The target is Peptidase M15A from Bacillota.

Target sequence: MNNIQISKNFKLKEFQCGDGGYQVRLDSQVLKKLQELREQTGRPVLINSGYRTPSYNQQVGGSPRSQHLLGKAADIMVPGMELESLARVAEGIGFGGIGIYRTFIHVDVRSEKVRWKG

Starting minibinder: DEVEFKNEEELIEEAVKGLQRIISKYWGKFANGTLTPEDLKEMRKAMRELIKELRKKGKPVKLRFFIDEDGNTFSITVKIIVA

Here is the predicted structure of the unmutated complex.
Amino acid sequence: MNNIQISKNFKLKEFQCGDGGYQVRLDSQVLKKLQELREQTGRPVLINSGYRTPSYNQQVGGSPRSQHLLGKAADIMVPGMELESLARVAEGIGFGGIGIYRTFIHVDVRSEKVRWKG
Amino acid sequence: DEVEFKNEEELIEEAVKGLQRIISKYWGKFANGTLTPEDLKEMRKAMRELIKELRKKGKPVKLRFFIDEDGNTFSITVKIIVA
Repeated sequence: MNNIQISKNFKLKEFQCGDGGYQVRLDSQVLKKLQELREQTGRPVLINSGYRTPSYNQQVGGSPRSQHLLGKAADIMVPGMELESLARVAEGIGFGGIGIYRTFIHVDVRSEKVRWKG
Repeated sequence: DEVEFKNEEELIEEAVKGLQRIISKYWGKFANGTLTPEDLKEMRKAMRELIKELRKKGKPVKLRFFIDEDGNTFSITVKIIVA
């Protein structure tokens, strides 16, 4: 339902909550930085998780302070790219939070620089 | 029940089309973080007009669209809730 082009390579529906509803929230800095990441990698960026409603966030075990609740975070992968290499690109672009997980990285636009492995 | 399902689908499509017109007018400024207070005021006015038009058709659609300004950032939340 949120099939709206919002940048060269991204549609709003890619960031909607994964609960099967139509709810979406997206900070413009997340979009801007993800578009830059798409352009720097030259490869499709898959959005595994964007906005989460509070109930969905609780259901998936997310932190009650998760940046996903604010539309300020995305869990991403780039097929064919190693996650540590992707995280280095994300760091160069200036994402505040960067977390490396098994199959994806988390990026967000919090003001403090935070890095972790999940 | 059949009427309710048909109305819900039609309401969602109509609301999405209205949102697309509003968002496409300002999406360039949204992506660049250059929306002005006047742009936000106009977007909110357009949203109120869209909601009024949907209500005139007797369609119970809850549509939430908010814009905040947090330094140089802009946030869009689109909720299409069928009552």

All structures and outcomes here are computed, with each verdict coming from a predicted interface rather than an experiment.

## Step 1: S75A and I76V

What happens when S75A and I76V trim the binder's second strand? The design is predicted to bind more weakly. Ser75 and Ile76 only graze the target's Arg25 and Val24, and the variant has no reliable placement to interpret. The starting design remains the incumbent.

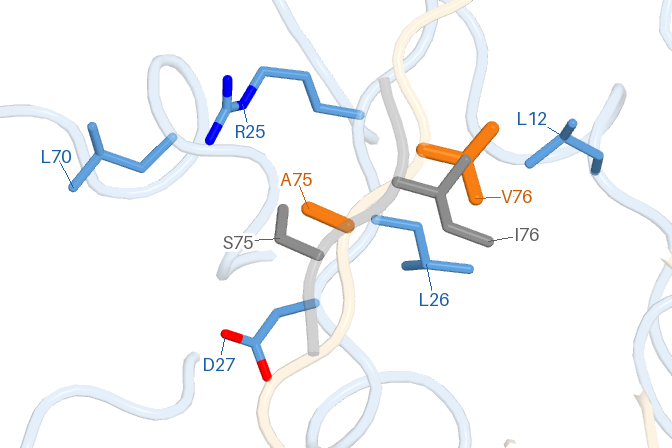
S75A and I76V near target Leu12, Arg25 and Leu26, with old side chains gray, new ones orange and target residues blue. Each close-up shows one of several predicted models, with close polar atoms joined by dashes; a bond that most other predictions lack is treated as absent in the text.

## Step 2: T77P

How does T77P fare on the same strand? It ranks worse and is dropped. Thr77 has no consistent target contact, yet the variant cannot be placed with confidence. Proline lacks a backbone NH and may distort the strand.

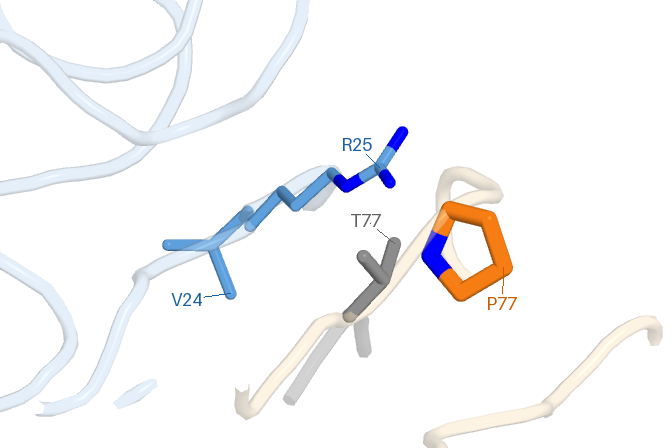
T77P, laid onto the earlier pose, near target Val24 and Arg25.

## Step 3: V16N and V78T

What comes of two polar substitutions, V16N in the first helix and V78T in the second strand? The pair is predicted to bind more tightly and becomes the incumbent. Val16 only brushes the target's Met1, while Asn16 lightly touches Met1 through Ile4. Position 78 grazes target Tyr22 either way. Polar groups may suit these exposed edges, but such faint contacts credit neither change.

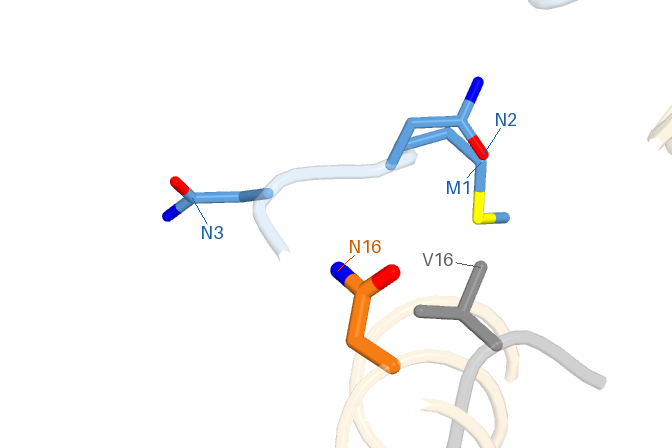
V16N beside target Met1, Asn2 and Asn3.

## Step 4: S75E and I76V

What if I76V comes with S75E? We expect a weaker binder, so the incumbent stays. Glu75 lies against the target's Arg25 as serine does, with no salt bridge despite the opposite charges. Val76 keeps the backbone hydrogen bond to target Val24 and adds contact with target Leu12. The contacts leave the loss unexplained.

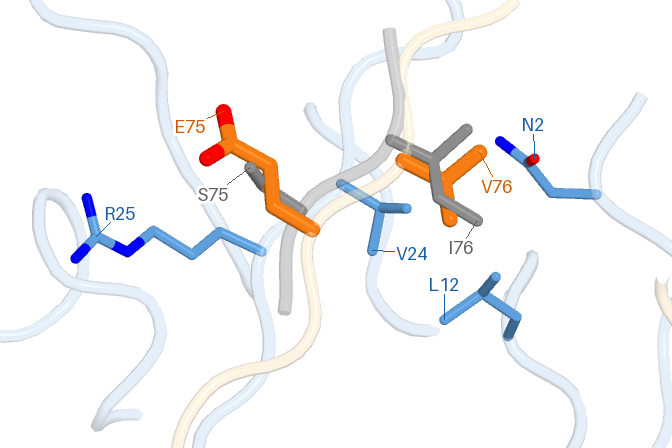
S75E and I76V near target Leu12, Val24 and Arg25.

## Step 5: F30M and F74H

Can F30M and F74H stand in for two phenylalanines? The result ranks worse and is set aside. On the helix, Phe30 rests against the target's Ser28 and Leu31, whereas Met30 only skims Ser28. On the strand, His74 loses contact with target Leu12, and its backbone bonds to Ser28 instead of Leu26. Both sites plausibly prefer a large nonpolar ring.

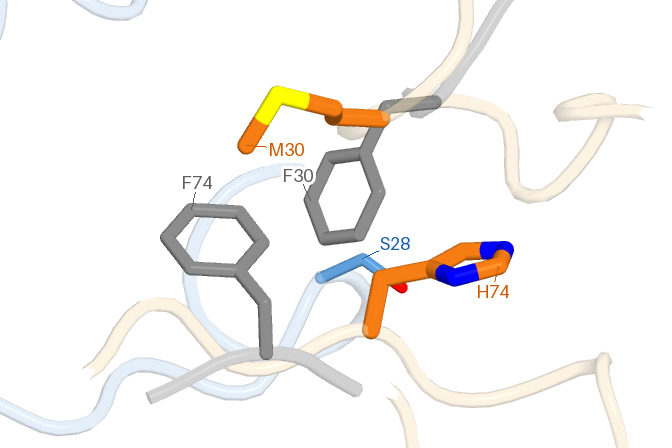
F30M and F74H near target Ser28, with the old binder laid onto the new pose.

## Step 6: I12L

Does I12L, a swap of isomers in the first helix, matter? Predicted binding is about the same, and the incumbent stays. The side chain trades the target's Met1 for Tyr22, while binder Asn16 gains a hydrogen bond to the target's Asn3 backbone. One hydrophobic contact seems to replace another.

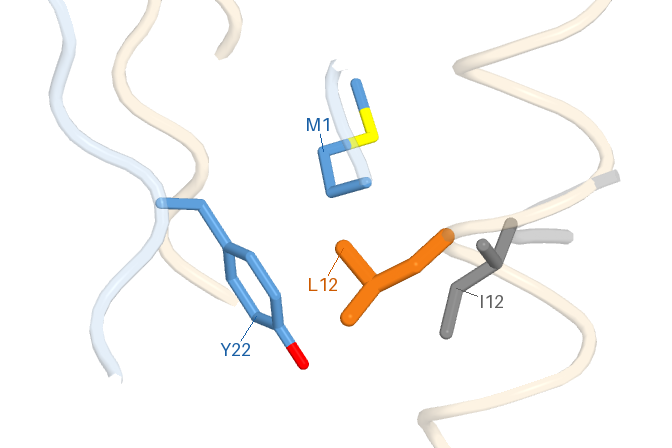
I12L near target Met1 and Tyr22.

## Step 7: Q20K and T73I

What do Q20K on the helix and T73I on the strand do together? They are predicted to weaken binding and are not kept. Lys20 still meets the target's Ile4 but loses glutamine's hydrogen bond to the Gln5 backbone. Ile73 stays against target Arg25 but has no hydroxyl to bond with Asp27. Either loss could outweigh binder Asn16's new bond to target Asn2.

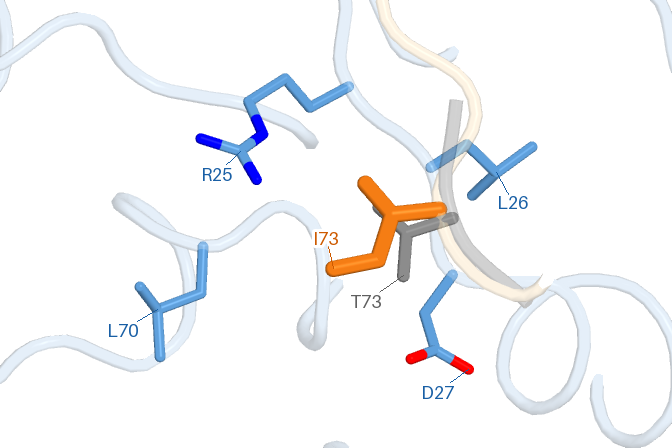
T73I among target Arg25, Leu26, Asp27 and Leu70.

## Step 8: G71T and F74I

How about G71T in the loop, with F74I just beyond it? This variant ranks worse than the incumbent. Thr71 brushes the target's Asp27 and Lys72, where glycine has no lasting contact. Ile74 keeps the backbone bond to target Leu26 but, like histidine earlier, loses target Leu12. Binder Thr73 also loses its bond to Asp27, though Ser75 gains one to Arg25. The missing ring may matter, as may glycine's flexibility.

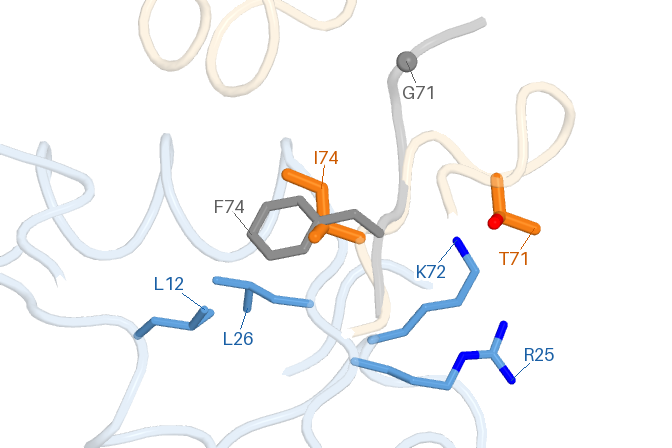
G71T and F74I near target Leu12, Arg25, Leu26 and Lys72.

## Step 9: L19V and I76V

What follows from pairing I76V with L19V in the helix? The pair is expected to give a weaker binder and is discarded. Position 19 still meets the target's Ile4, but binder Ile23 no longer does. The backbone bond at position 76 moves from target Val24 to Leu26, suggesting that the strands slip out of register.

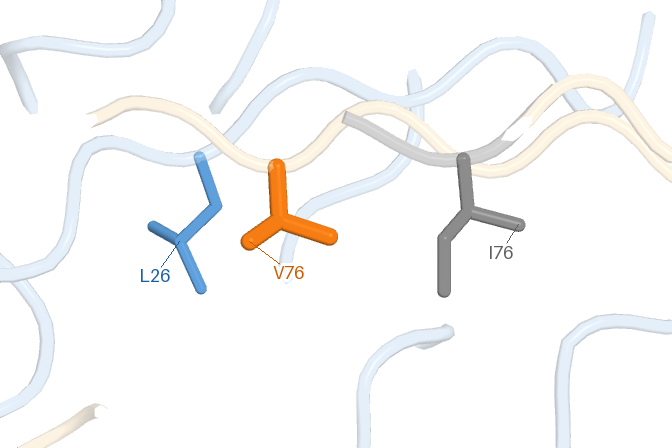
I76V near target Leu26, with the old binder laid onto the new pose.

## Step 10: T77S

What does removing a methyl group with T77S do? The design ranks better and takes over as incumbent. In this comparison, Thr77 touches and hydrogen bonds to the target's Gln23, while Ser77 only grazes Val24 and Arg25. The contacts do not account for the gain.

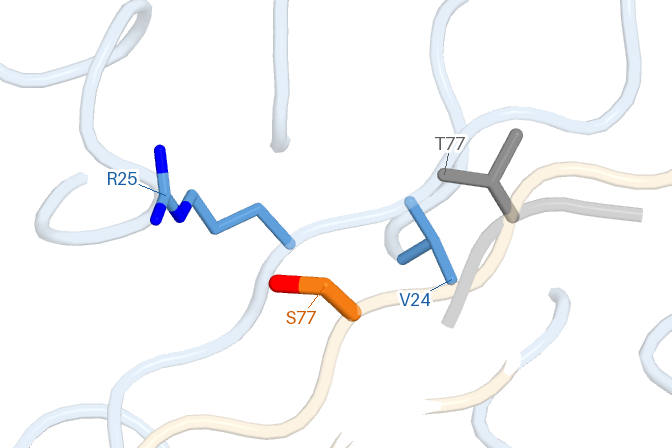
T77S near target Val24 and Arg25, with the old binder laid onto the new pose.

## Step 11: I12L and T73Q

What if I12L returns alongside T73Q? The design is predicted to bind far more tightly, and both substitutions carry forward. Leu12 now meets both Met1 and Tyr22 of the target. Where Thr73 hydrogen bonds to target Asp27, the longer Gln73 lies along Arg25 and Asp27 and bonds to Arg25 and the Leu70 backbone.

The pose shifts too. Binder Glu8 gains a bond to target Tyr22 and binder Phe30 reaches Leu26, while binder Gln20 lets go of Gln5. The neutral result for I12L in step 6 hints at glutamine's reach as the cause, but T73Q is untested alone, so the gain belongs to the pair.

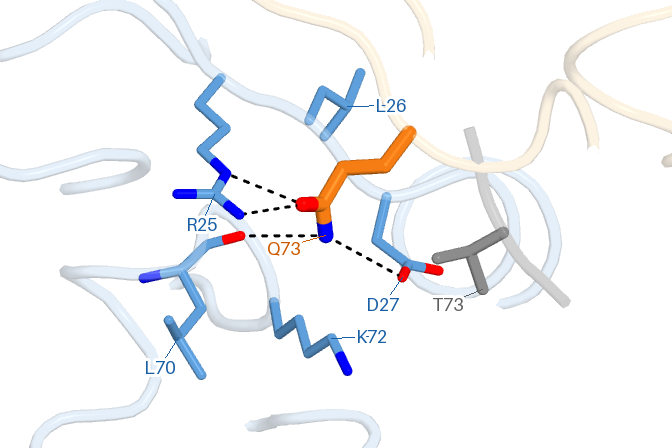
T73Q near target Arg25, Asp27 and Leu70, with the old binder laid onto the new pose.

## Step 12: L12G

What happens when L12G removes that helix side chain? The design ranks far worse, leaving the incumbent in place. Gly12 loses the target's Tyr22 and scarcely reaches Met1, and contacts rearrange along the helix. Lost hydrophobic bulk is a likely cause, and glycine may also destabilize the helix.

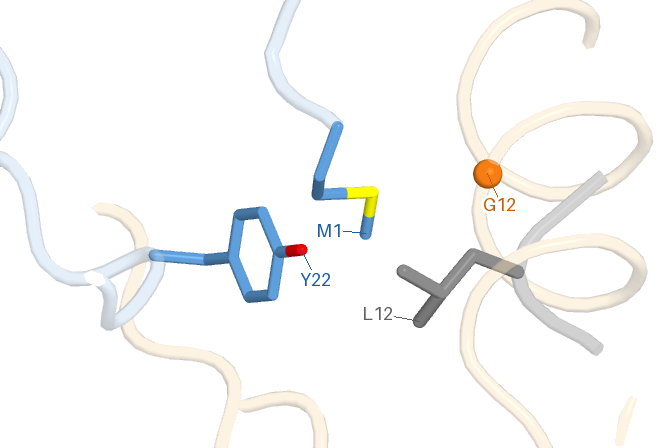
L12G near target Met1 and Tyr22.

## Step 13: N72D and I76V

How does I76V fare with N72D in the loop? Binding is predicted to be much weaker, and neither is kept. Asp72 loses the backbone-to-backbone bond with the target's Ser28, though another bond to that residue survives. Val76 touches target Val24 but loses its backbone bond there. Binder Glu8 also releases target Tyr22. The strand pairing appears to loosen.

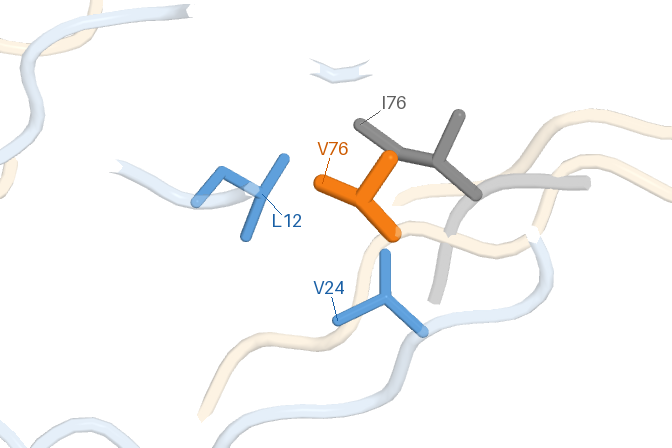
I76V near target Leu12 and Val24.

## Step 14: F30L and S77N

What about F30L on the helix with S77N on the strand? We expect a far weaker binder, so the incumbent holds. Phe30 covers the target's Leu26, Asp27, Ser28 and Leu31, while Leu30 just grazes Ser28. Asn77 makes firmer contact with target Gln23, but binder Glu8 and Gln73 lose their bonds to Tyr22 and Arg25. The echo of step 5 suggests that the ring matters, although asparagine may share the blame.

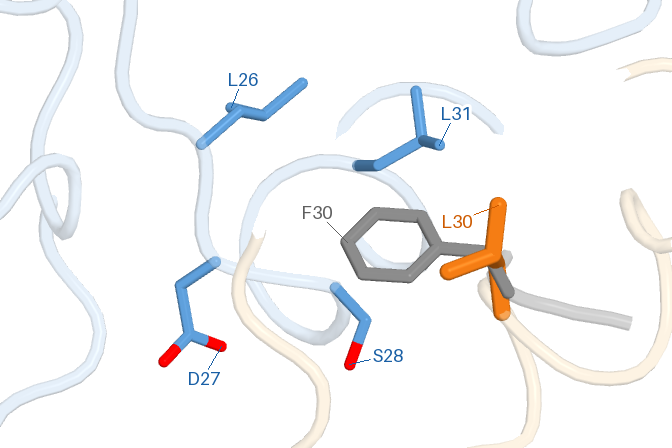
F30L near target Leu26, Asp27, Ser28 and Leu31.

## Step 15: I23F and S77N

And if S77N accompanies I23F in the helix? This version ranks worse and is dropped. Phe23 meets the target's Ile4 just as isoleucine does, and Asn77 again settles against target Gln23. Binder Thr78 loses its backbone bond to target Tyr22, so the end of the strand may be fraying.

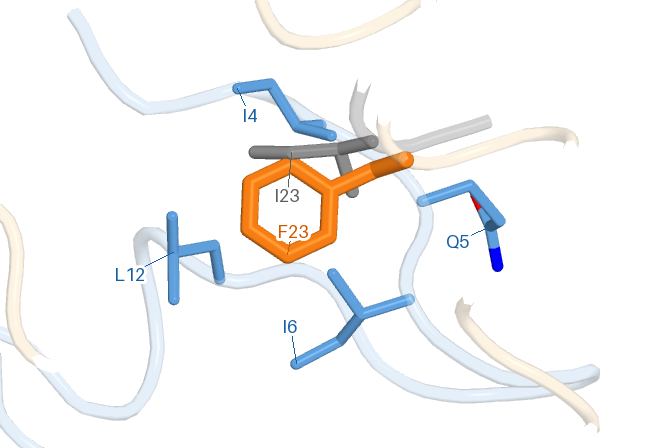
I23F near target Ile4, Gln5, Ile6 and Leu12.

## Step 16: W27A and N72R

What results from W27A in the helix and N72R in the loop? The ranking hardly moves, and the incumbent stays. Ala27 keeps tryptophan's contact with the target's Ile6 but loses Ser7, while binder Phe74 gains contact with Ile6. Arg72 preserves both bonds to target Ser28, which use the binder's backbone. Both side chains seem replaceable, unless the effects cancel.

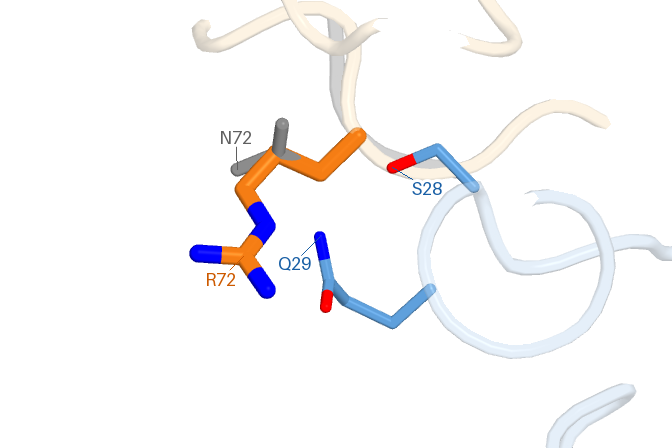
N72R beside target Ser28 and Gln29.

## Step 17: Q20F and S75Q

How do Q20F on the helix and S75Q on the strand fare? They are predicted to weaken binding greatly and are not adopted. Phe20 and Gln75 keep their predecessors' contacts with the target's Ile4 and Arg25. Elsewhere, binder Glu8 and Thr78 lose their bonds to target Tyr22, and binder Leu12 leaves Met1. The extra bulk may unseat that end of the interface.

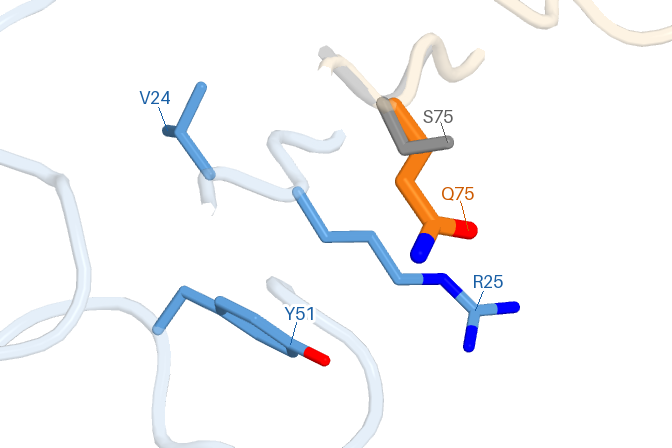
S75Q near target Val24, Arg25 and Tyr51.

## What the target wants

The best design comes from step 11 and carries I12L, V16N, T73Q, T77S and V78T. It ranks far better than the start, with a confidently predicted interface.

Final sequence: DEVEFKNEEELLEEANKGLQRIISKYWGKFANGTLTPEDLKEMRKAMRELIKELRKKGKPVKLRFFIDEDGNQFSISTKIIVA

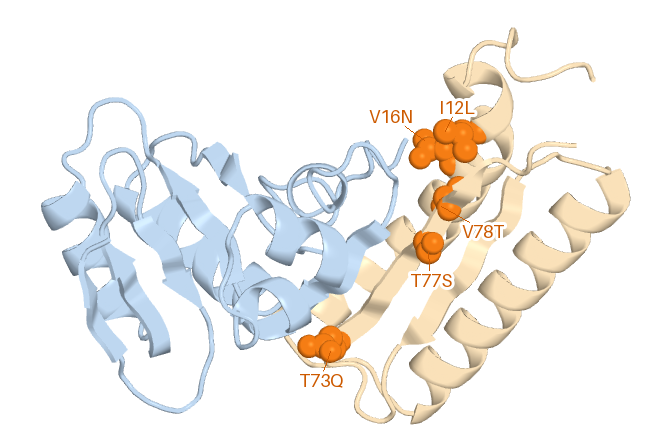
The final complex, with the target pale blue, the binder pale orange and the side chains that differ from the start as orange spheres.

The predictions favor a strand paired with the target's edge, with the backbones of binder residues 72, 74, 76 and 78 bonding to target Ser28, Leu26, Val24 and Tyr22. Along that strand they favor a long polar glutamine at 73 for target Arg25 and Leu70, phenylalanine at 74 for target Leu12 and Leu26, isoleucine at 76, and small serines at 75 and 77.

On the helix, they favor a hydrophobic side chain at 12 for target Met1 and Tyr22, and phenylalanine at 30 for the stretch from target Leu26 to Leu31. Binder Glu8 and Asn16 add hydrogen bonds to target Tyr22 and Asn2, while Gln20 and Ile23 cover target Ile4. Position 27 appears more forgiving.

The clearest things to avoid are glycine at 12 and proline at 77. Every variant with valine at 76, or with a replacement at 20, 30, 74 or 75, also ranks worse, though each of those changes comes with a second substitution, so these warnings are less certain.